The binder covered a mostly helical surface of a HEAT repeat domain-containing protein from Curtobacterium, where aromatic and aliphatic side chains lay among arginines and lysines. The target sequence may represent just one domain of that protein, and the starting design was a 92-residue minibinder. All structures and outcomes here were computed, and no affinity was measured.

Target: MPTLLEWLRKARTPMMQRAVARTLTNPSAKGAVMPALIDAFRNFTDEAGTRWAVGNSIETAYVDRYFADVAALALDPRYGRARQMVALALGKSKRPEAVDVLLQLMDDHDISGHAVFALSKRSNPRAREAFEEKLTDDRPWARKKAALGLRKIG

Starting design: SMSKKLKRLLQQIAAFLPDLDIADAILAAVFDDDEDEGPEEADKKAMRKVKKALQKKYPGFDPKMLEKYLKVLPKEVQKPFKELIKAMEKAD

Computed backbone of the complex, before any changes:
């Protein structure tokens, strides 16, 4: 039987790829599955939604030990919208560098809502302008998270 | 707040759907959860929000149209997904 990592790489359909990624997103196996999920995010190409689903698994399984790898995925524009949940995962980080990454993502139209959501999980005053910008976002949830962030930083 | 069971189900479904606009509508309801309401009312609101968002994006959208995605979901979520579609049909 191939290893779980090898099995993930050999999944041939979007449905199989998503099923394998979901299997690796076991709450009891969080940090152990992160290397496989990060590798899968890089290697899954061509299908809308497949890389995004792996990113959702990364958010679920996130542990701060993998901050550098996750930040690199979030900052790479080649991944487009698939980075939305990867950006949200950085909201779980306790590292001050996570704020720097999330603020850079405010310039990306597809990611900025998830970035402001991630920022709202913290209380760093450097995010004030990002929250103020999102108070007029056309997405009610983004406006709500921006208001929450402003309340946290006072 | 939305029940934990519904929140987890919506997140699972959004992760497996190939259409990112549908996934966005589903997650918007999860992100917009109202802490001031009990779980039954919050769950009903979530269904209305998903339905409205999809109707705005896809004029003529009928929740039954989501049935085409049933087989792309893991088997353990297929039955709850059918029940979700029925609940969405009844949402106003």
């Amino acid at each position: 039987m191939p290893t779980l990592l090898e099995w993930l790489r050999k999944a041939r359909t979007p449905m199989m790829q998503r099923a394998v990624a979901r299997t690796l997103t076991n709450p009891s196996a969080k940090g152990a599955v992160m290397p496989a999920l990060i590798d899968a995010f890089r290697n899954f190409t061509d299908e809308a939604g497949t890389r995004w689903a792996v990113g959702n698994s990364i958010e679920t399984a996130y542990v701060d030990r993998y901050f550098a790898d996750v930040a690199a995925l979030a900052l790479d524009p080649r991944y487009g919208r698939a980075r939305q949940m990867v950006a949200l995962a950085l909201g779980k980080s306790k590292r001050p560098e996570a704020v720097d990454v999330l603020l850079q993502l405010m310039d990306d139209h597809d990611i900025s809502g998830h970035a402001v959501f991630a920022l709202s999980k913290r209380s760093n005053p450097r995010a004030r302008e990002a929250f103020e910008e999102k108070l007029t976002d056309d997405r009610p949830w983004a406006r709500k998270k921006a208001a929450l962030g402003l309340r946290k930083i006072g | 707040s939305m029940s934990k069971k519904l929140k987890r189900l919506l997140q699972q479904i959004a992760a497996f759907l190939p259409d990112l606009d549908i996934a966005d509508a589903i997650l918007a309801a999860v992100f917009d959860d109202d802490e001031d309401e009990g779980p039954e009312e919050a769950d009903k609101k979530a269904m209305r929000k998903v339905k409205k968002a999809l109707q705005k994006k896809y004029p003529g959208f009928d929740p039954k149209m989501l049935e085409k995605y049933l087989k792309v979901l893991p088997k353990e979520v297929q039955k709850p997904f059918k029940e979700l579609i029925k609940a969405m049909e009844k949402a106003d």

## Round 1: Leu17 and Ala28

Leu17→Asp and Ala28→Leu made the binder far less likely to bind, by the model. Loop residue Leu17 had only grazed the target's Arg18, and Ala28, in helix 2, its Trp141. The variant had no reliable placement, which such marginal contacts did not explain. The starting design stayed.

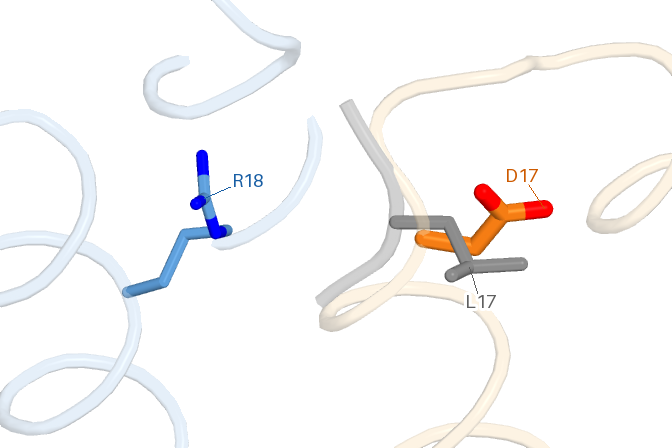
Leu17→Asp near the target's Arg18, with the old side chain gray, the new one orange and target residues blue. Each close-up shows one of several predicted models, with close polar atoms joined by dashes; the discussion ignores those that don't recur across predictions.

## Round 2: Ala14 and Ser or Ala at 15

With Ala14→Val and Ala15→Ser in helix 1, predicted affinity increased. Val14 packed against the target's Trp52, which alanine had hardly reached. Ser15 replaced packing on the target's Asn56 with a hydrogen bond and rested against its Ala53, while the binder's Phe16 lost contact with the target's Arg18. A small hydroxyl suits an amide neighbor, though either change could have helped. Both were carried forward.

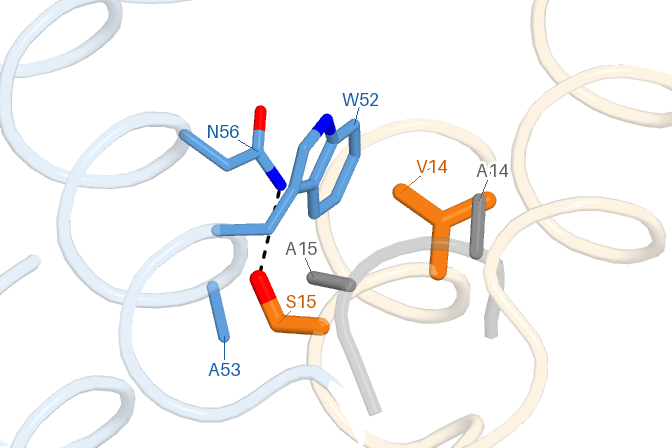
Ala14→Val and Ala15→Ser with the target's Trp52, Ala53 and Asn56.

## Round 3: Asp24 and Glu35

Asp24→Gly with Glu35→Tyr sharply decreased predicted affinity. Asp24 had lain at the edge of the target's Arg81, and Glu35 had no stable partner. The model could not place the variant confidently. Glycine may have loosened helix 2, and two acids were lost near a basic surface. Neither change was kept.

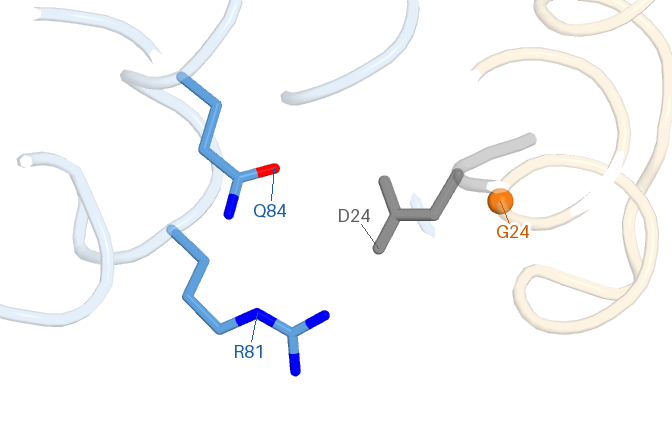
Asp24→Gly beside the target's Arg81 and Gln84.

## Round 4: Phe16, Leu20 and Leu27

Phe16→Glu, Leu20→Glu and Leu27→Tyr left the design much less likely to bind, by the model. Phe16 had packed against the target's Arg22, Leu20 against its Gly49, Trp52 and Arg81, and Leu27 against its Trp52 and Met85. No convincing complex emerged, plausibly because charged or polar groups now occupied nonpolar packing sites. All were discarded.

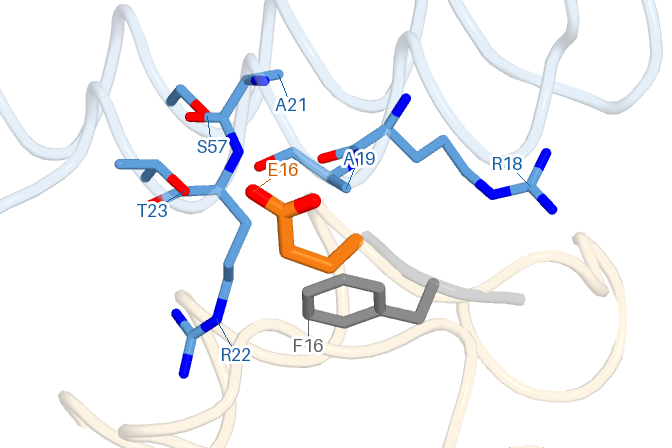
Phe16→Glu, overlaid on the earlier pose, near the target's Arg18, Ala19 and Arg22.

## Round 5: Phe31

Phe31→Pro alone caused a large decrease in predicted affinity. The ring, in helix 2, had nestled among the target's Met85, Leu88, His114, Phe117 and Trp141, and without it the binder found no dependable position. Proline cannot fill that space and may also have distorted the helix. Phenylalanine stayed.

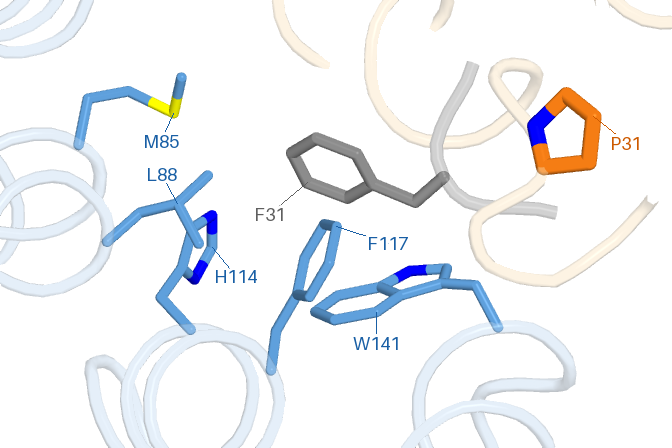
Phe31→Pro, overlaid on the earlier pose, among the target's Met85, Leu88, His114, Phe117 and Trp141.

## Round 6: Tyr58

After Tyr58→Met, the binder was more likely to bind, by the model. Neither side chain at this loop position touched the target consistently, so the contacts offered no explanation. Met58 became part of the best design so far.

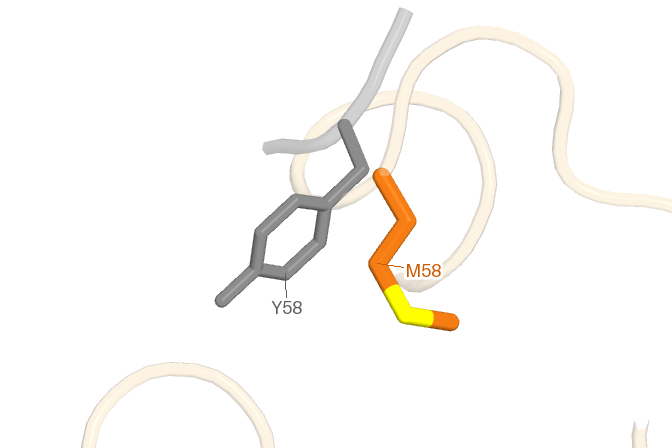
Tyr58→Met, with no target residue close enough to be drawn.

## Round 7: Phe31

Predicted affinity decreased steeply with Phe31→His. Histidine offered a ring to the same pocket around the target's Leu88, Phe117 and Trp141, yet gave no trustworthy complex. Since it lacks proline's backbone constraint, the pocket probably needed the larger, nonpolar ring itself. Phe31 was retained.

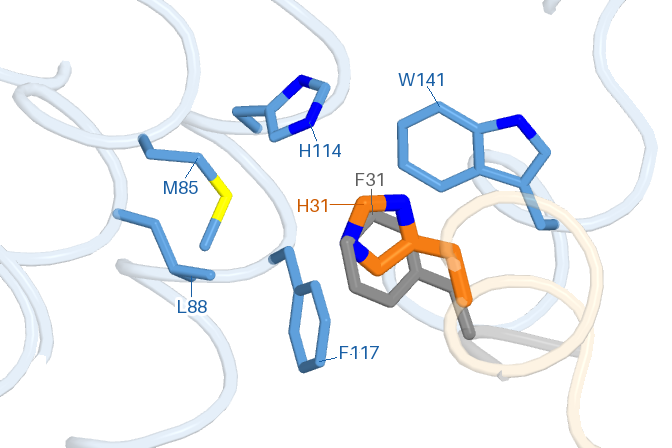
Phe31→His among the target's Met85, Leu88, His114, Phe117 and Trp141.

## Round 8: Leu20 and Leu27

Leu20→Ile and Leu27→Met, both in helix 2, increased predicted affinity. Ile20 kept leucine's contacts with the target's Gly49 and Trp52 and added its Arg81, while Met27 stayed on Trp52. The binder shifted, bringing its Ala23 onto that tryptophan too. Reshaping these side chains while keeping them hydrophobic may have improved the fit around the indole. The pair was adopted.

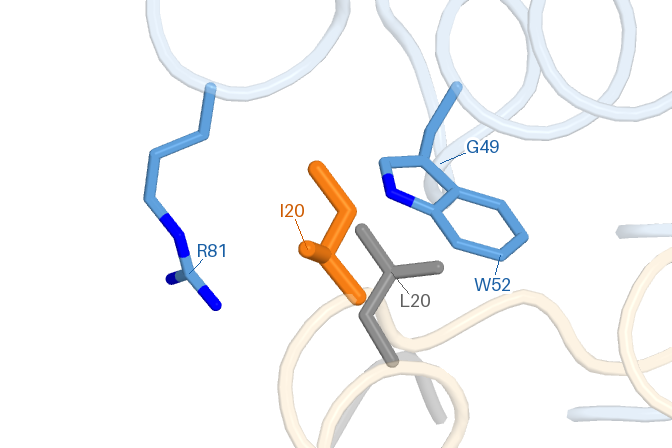
Leu20→Ile against the target's Gly49, Trp52 and Arg81.

## Round 9: Asp19, Glu35 and Lys57

Asp19→Arg, Glu35→Asn and Lys57→Arg left predicted affinity essentially unchanged. Position 19 still brushed the target's Ala48, position 35 lost faint contact with its Leu148 and Arg151, and position 57 remained unengaged. The binder moved and its Asp21 lost a salt bridge to the target's Arg81, suggesting that this bridge was dispensable here. The changes were not kept.

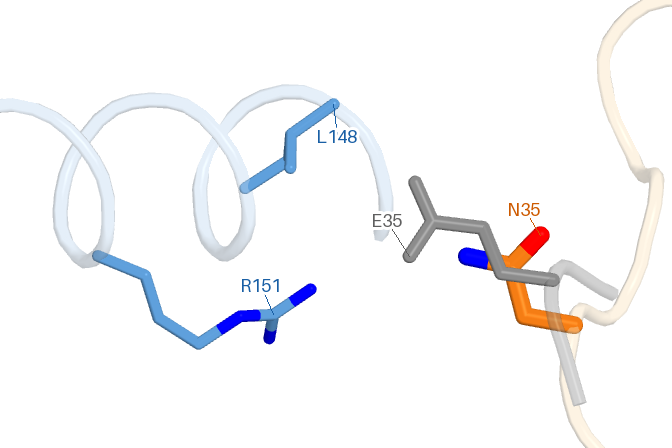
Glu35→Asn near the target's Leu148 and Arg151.

## Round 10: Asp21 and Pro74

Asp21→Ser with Pro74→Tyr made binding far less likely, by the model. Serine gave up the salt bridge to the target's Arg81, and position 74 had no lasting contact either way. The binder shifted, its Ser15 and Phe16 forming backbone hydrogen bonds to the target's Arg22 and its Phe81 meeting the target's Asn26. Given round 9, the lost bridge may not have been the whole cause. Both changes were dropped.

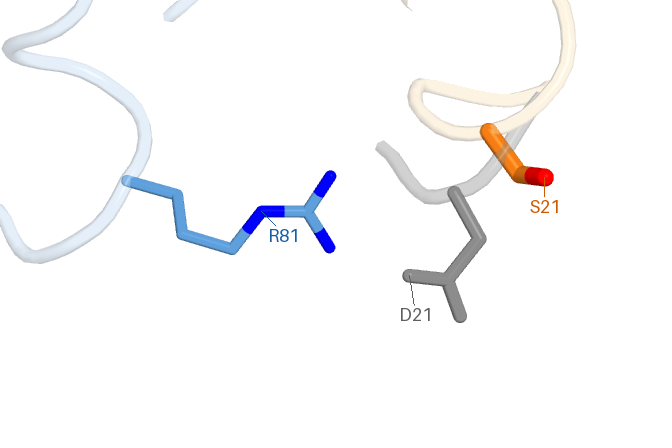
Asp21→Ser beside the target's Arg81.

## Round 11: Met58 and Val72

Under Met58→Thr and Val72→Ala, predicted affinity held about level. Thr58 newly touched the target's Met1 and Leu4, while position 72, in helix 4, stayed clear. The binder's Asp32 stopped packing on the target's Lys144, and the binder's Lys49 no longer sat near that like charge. These effects may have canceled or been minor, and the best design so far stood.

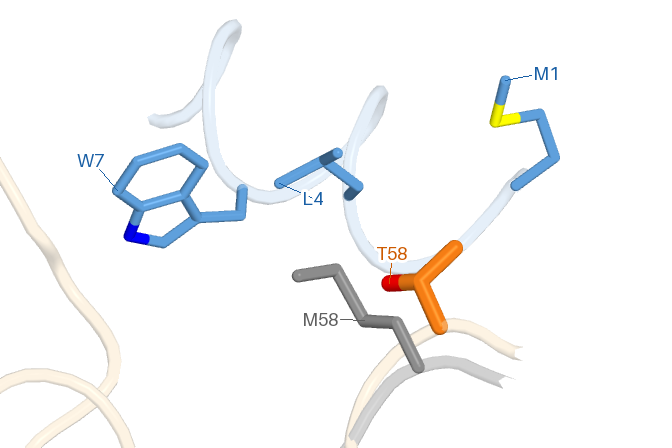
Met58→Thr near the target's Met1, Leu4 and Trp7.

## Round 12: Val14, Asp62 and Leu70

Val14→Ala, Asp62→Ser and Leu70→Ile together made the design more likely to bind, by the model. Alanine packed on the target's Trp52 as valine had, so the extra bulk from round 2 appeared unnecessary. Positions 62, in a loop, and 70, in helix 4, had no steady partners on the target, leaving the gain unexplained. All three were carried forward.

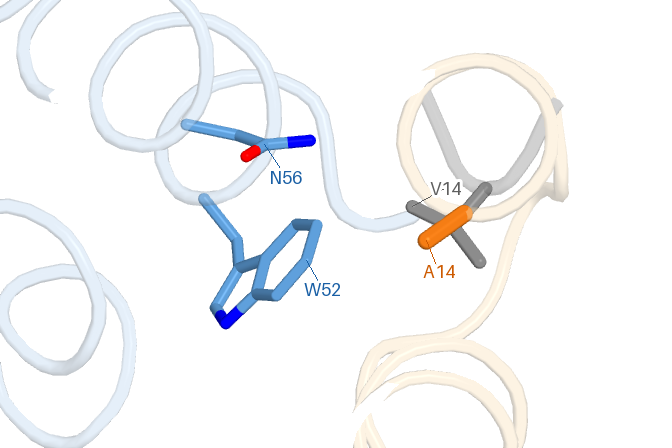
Val14→Ala beside the target's Trp52 and Asn56.

## Round 13: Ser15 and Asp21

Ser15→Ile and Asp21→Val brought a large decrease in predicted affinity. Ile15 packed on the target's Asn56 but could not replace serine's hydrogen bond, and Val21 lost the salt bridge to its Arg81. As the binder shifted, its Gln11 also left Asn56 and its Asp24 lost a bridge to Arg81. Stripping polar partners from both sites probably did the damage. Neither change was kept.

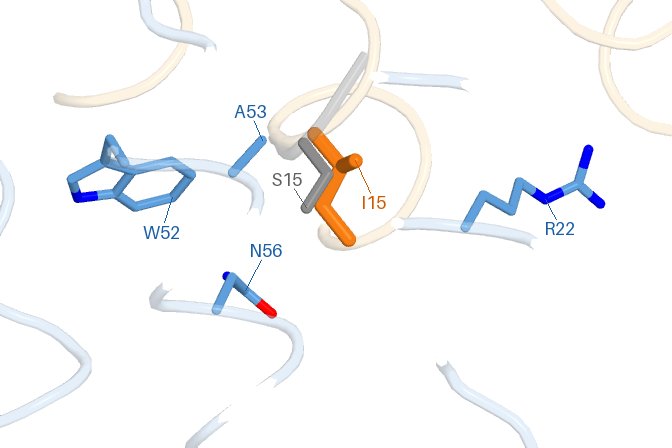
Ser15→Ile near the target's Arg22, Trp52, Ala53 and Asn56.

## Round 14: Phe16, Ala23 and Tyr69

The model judged the design with Phe16→Asn, Ala23→Pro and Tyr69→Ala less likely to bind. Previously unengaged, positions 16 and 69 now skimmed the target's Ala11 and Leu5, respectively, and Pro23 still met its Trp52. Proline in helix 2 or the loss of two aromatic rings may have unsettled the binder's own fold. The variant was set aside.

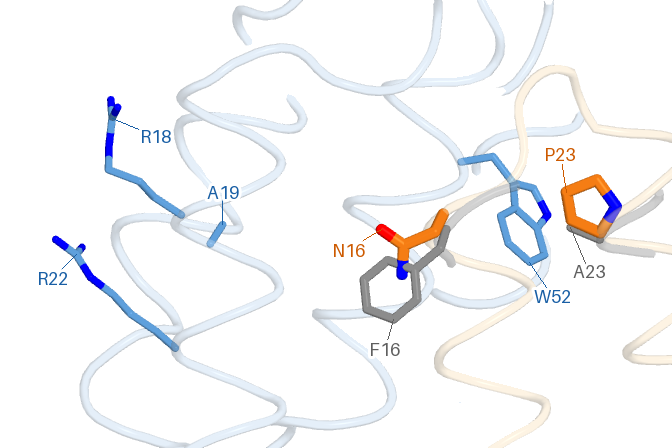
Phe16→Asn and Ala23→Pro with the target's Arg18, Ala19, Arg22 and Trp52.

## Round 15: Ile20

On its own, Ile20→Pro decreased predicted affinity. Isoleucine had packed against the target's Trp52 and Arg81, whereas proline reached only its Gly49. The binder shifted and its Ser15 gained the target's Ala53, apparently too little to offset the lost hydrophobic cover. Ile20 remained.

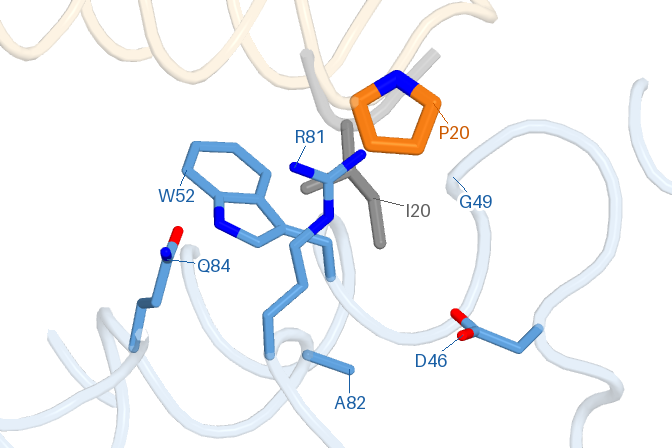
Ile20→Pro near the target's Gly49, Trp52 and Arg81.

## Round 16: Ala23 and Asp32

With Ala23→Leu and Asp32→Leu, the binder was much less likely to bind, by the model. Leu23 stayed on the target's Trp52, but the binder's Ile20 lost it, perhaps crowded out. In the loop, Leu32 kept the target's Trp141 and added Pro140 but forfeited the salt bridge to Lys144. New packing of the binder's Ser15 and Met27 on the target's Ala53 and Met85 did not compensate. Both changes were discarded.

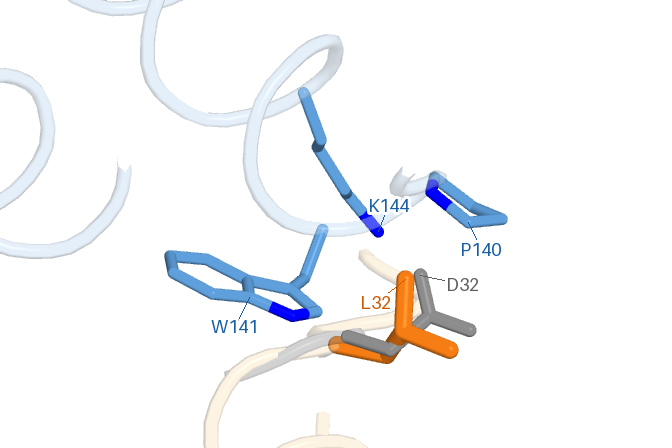
Asp32→Leu beside the target's Pro140, Trp141 and Lys144.

## Round 17: Pro18, Ile20 and Tyr69

Predicted affinity decreased with Pro18→Glu, Ile20→Asn and Tyr69→Leu. Glu18 extended to the target's Lys10, Pro14 and Ala48, and Leu69 reached its Leu4, Leu5 and Leu8. Asn20 hydrogen-bonded to the target's Arg81 but left Trp52. The binder's Asp21, Ala23 and Asp32 also lost the target's Arg81, Trp52 and Trp141, respectively. Peripheral gains seemed a poor trade for central contacts, and none of the changes was kept.

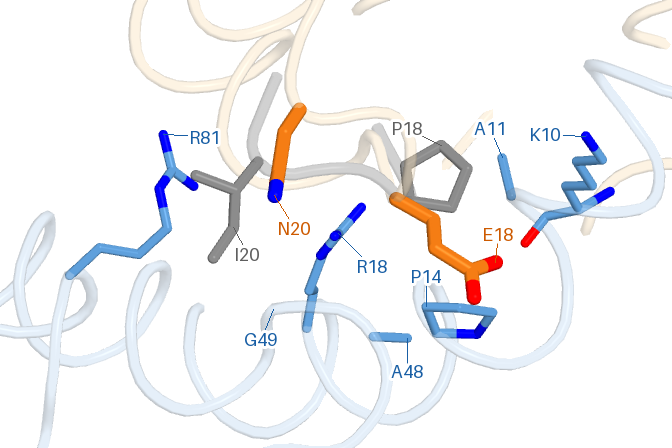
Pro18→Glu and Ile20→Asn near the target's Lys10, Pro14, Ala48 and Arg81.

## What the predictions favored

The overall best came from round 12 and was far more likely to bind than the start, by the model, with a confidently predicted interface. It carried Ala15→Ser, Leu20→Ile, Leu27→Met, Tyr58→Met, Asp62→Ser and Leu70→Ile.

Final design: SMSKKLKRLLQQIASFLPDIDIADAIMAAVFDDDEDEGPEEADKKAMRKVKKALQKKMPGFSPKMLEKYIKVLPKEVQKPFKELIKAMEKAD

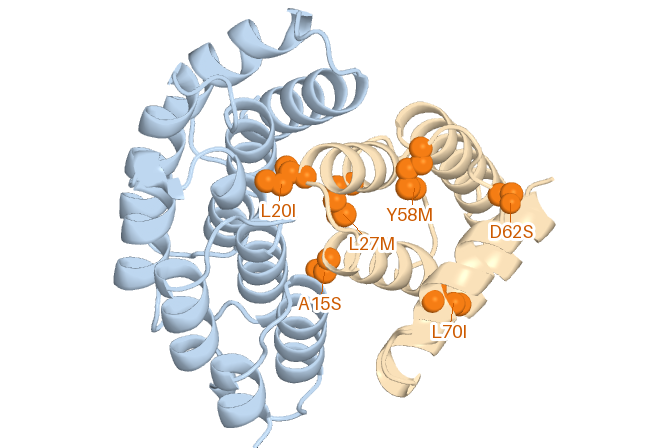
The final complex, target pale blue and binder pale orange, with side chains that differ from the start as orange spheres.

The predictions favored two hydrophobic anchors. The binder's Phe31 filled the pocket formed by the target's Met85, Leu88, His114, Phe117 and Trp141. The target's Trp52 was covered by the binder's Ile20 and Met27, flanked by small alanines at 14 and 23.

Around these, the model favored polar partners. The binder's Ser15 and Gln11 hydrogen-bonded to the target's Asn56, with Gln11 also reaching its Glu59 and Thr60. The binder's Asp21 and Asp24 paired with the target's Arg81, Asp32 with Lys144, and Glu35 with Arg151, although the bridges at 21 and 35 seemed negotiable.

The clearest things to avoid were proline or histidine at binder position 31 and proline at 20. Combined changes also argued, less directly, against polar residues at 20, helix breakers at 23 and 24, and hydrophobic replacements for Ser15, Asp21 or Asp32.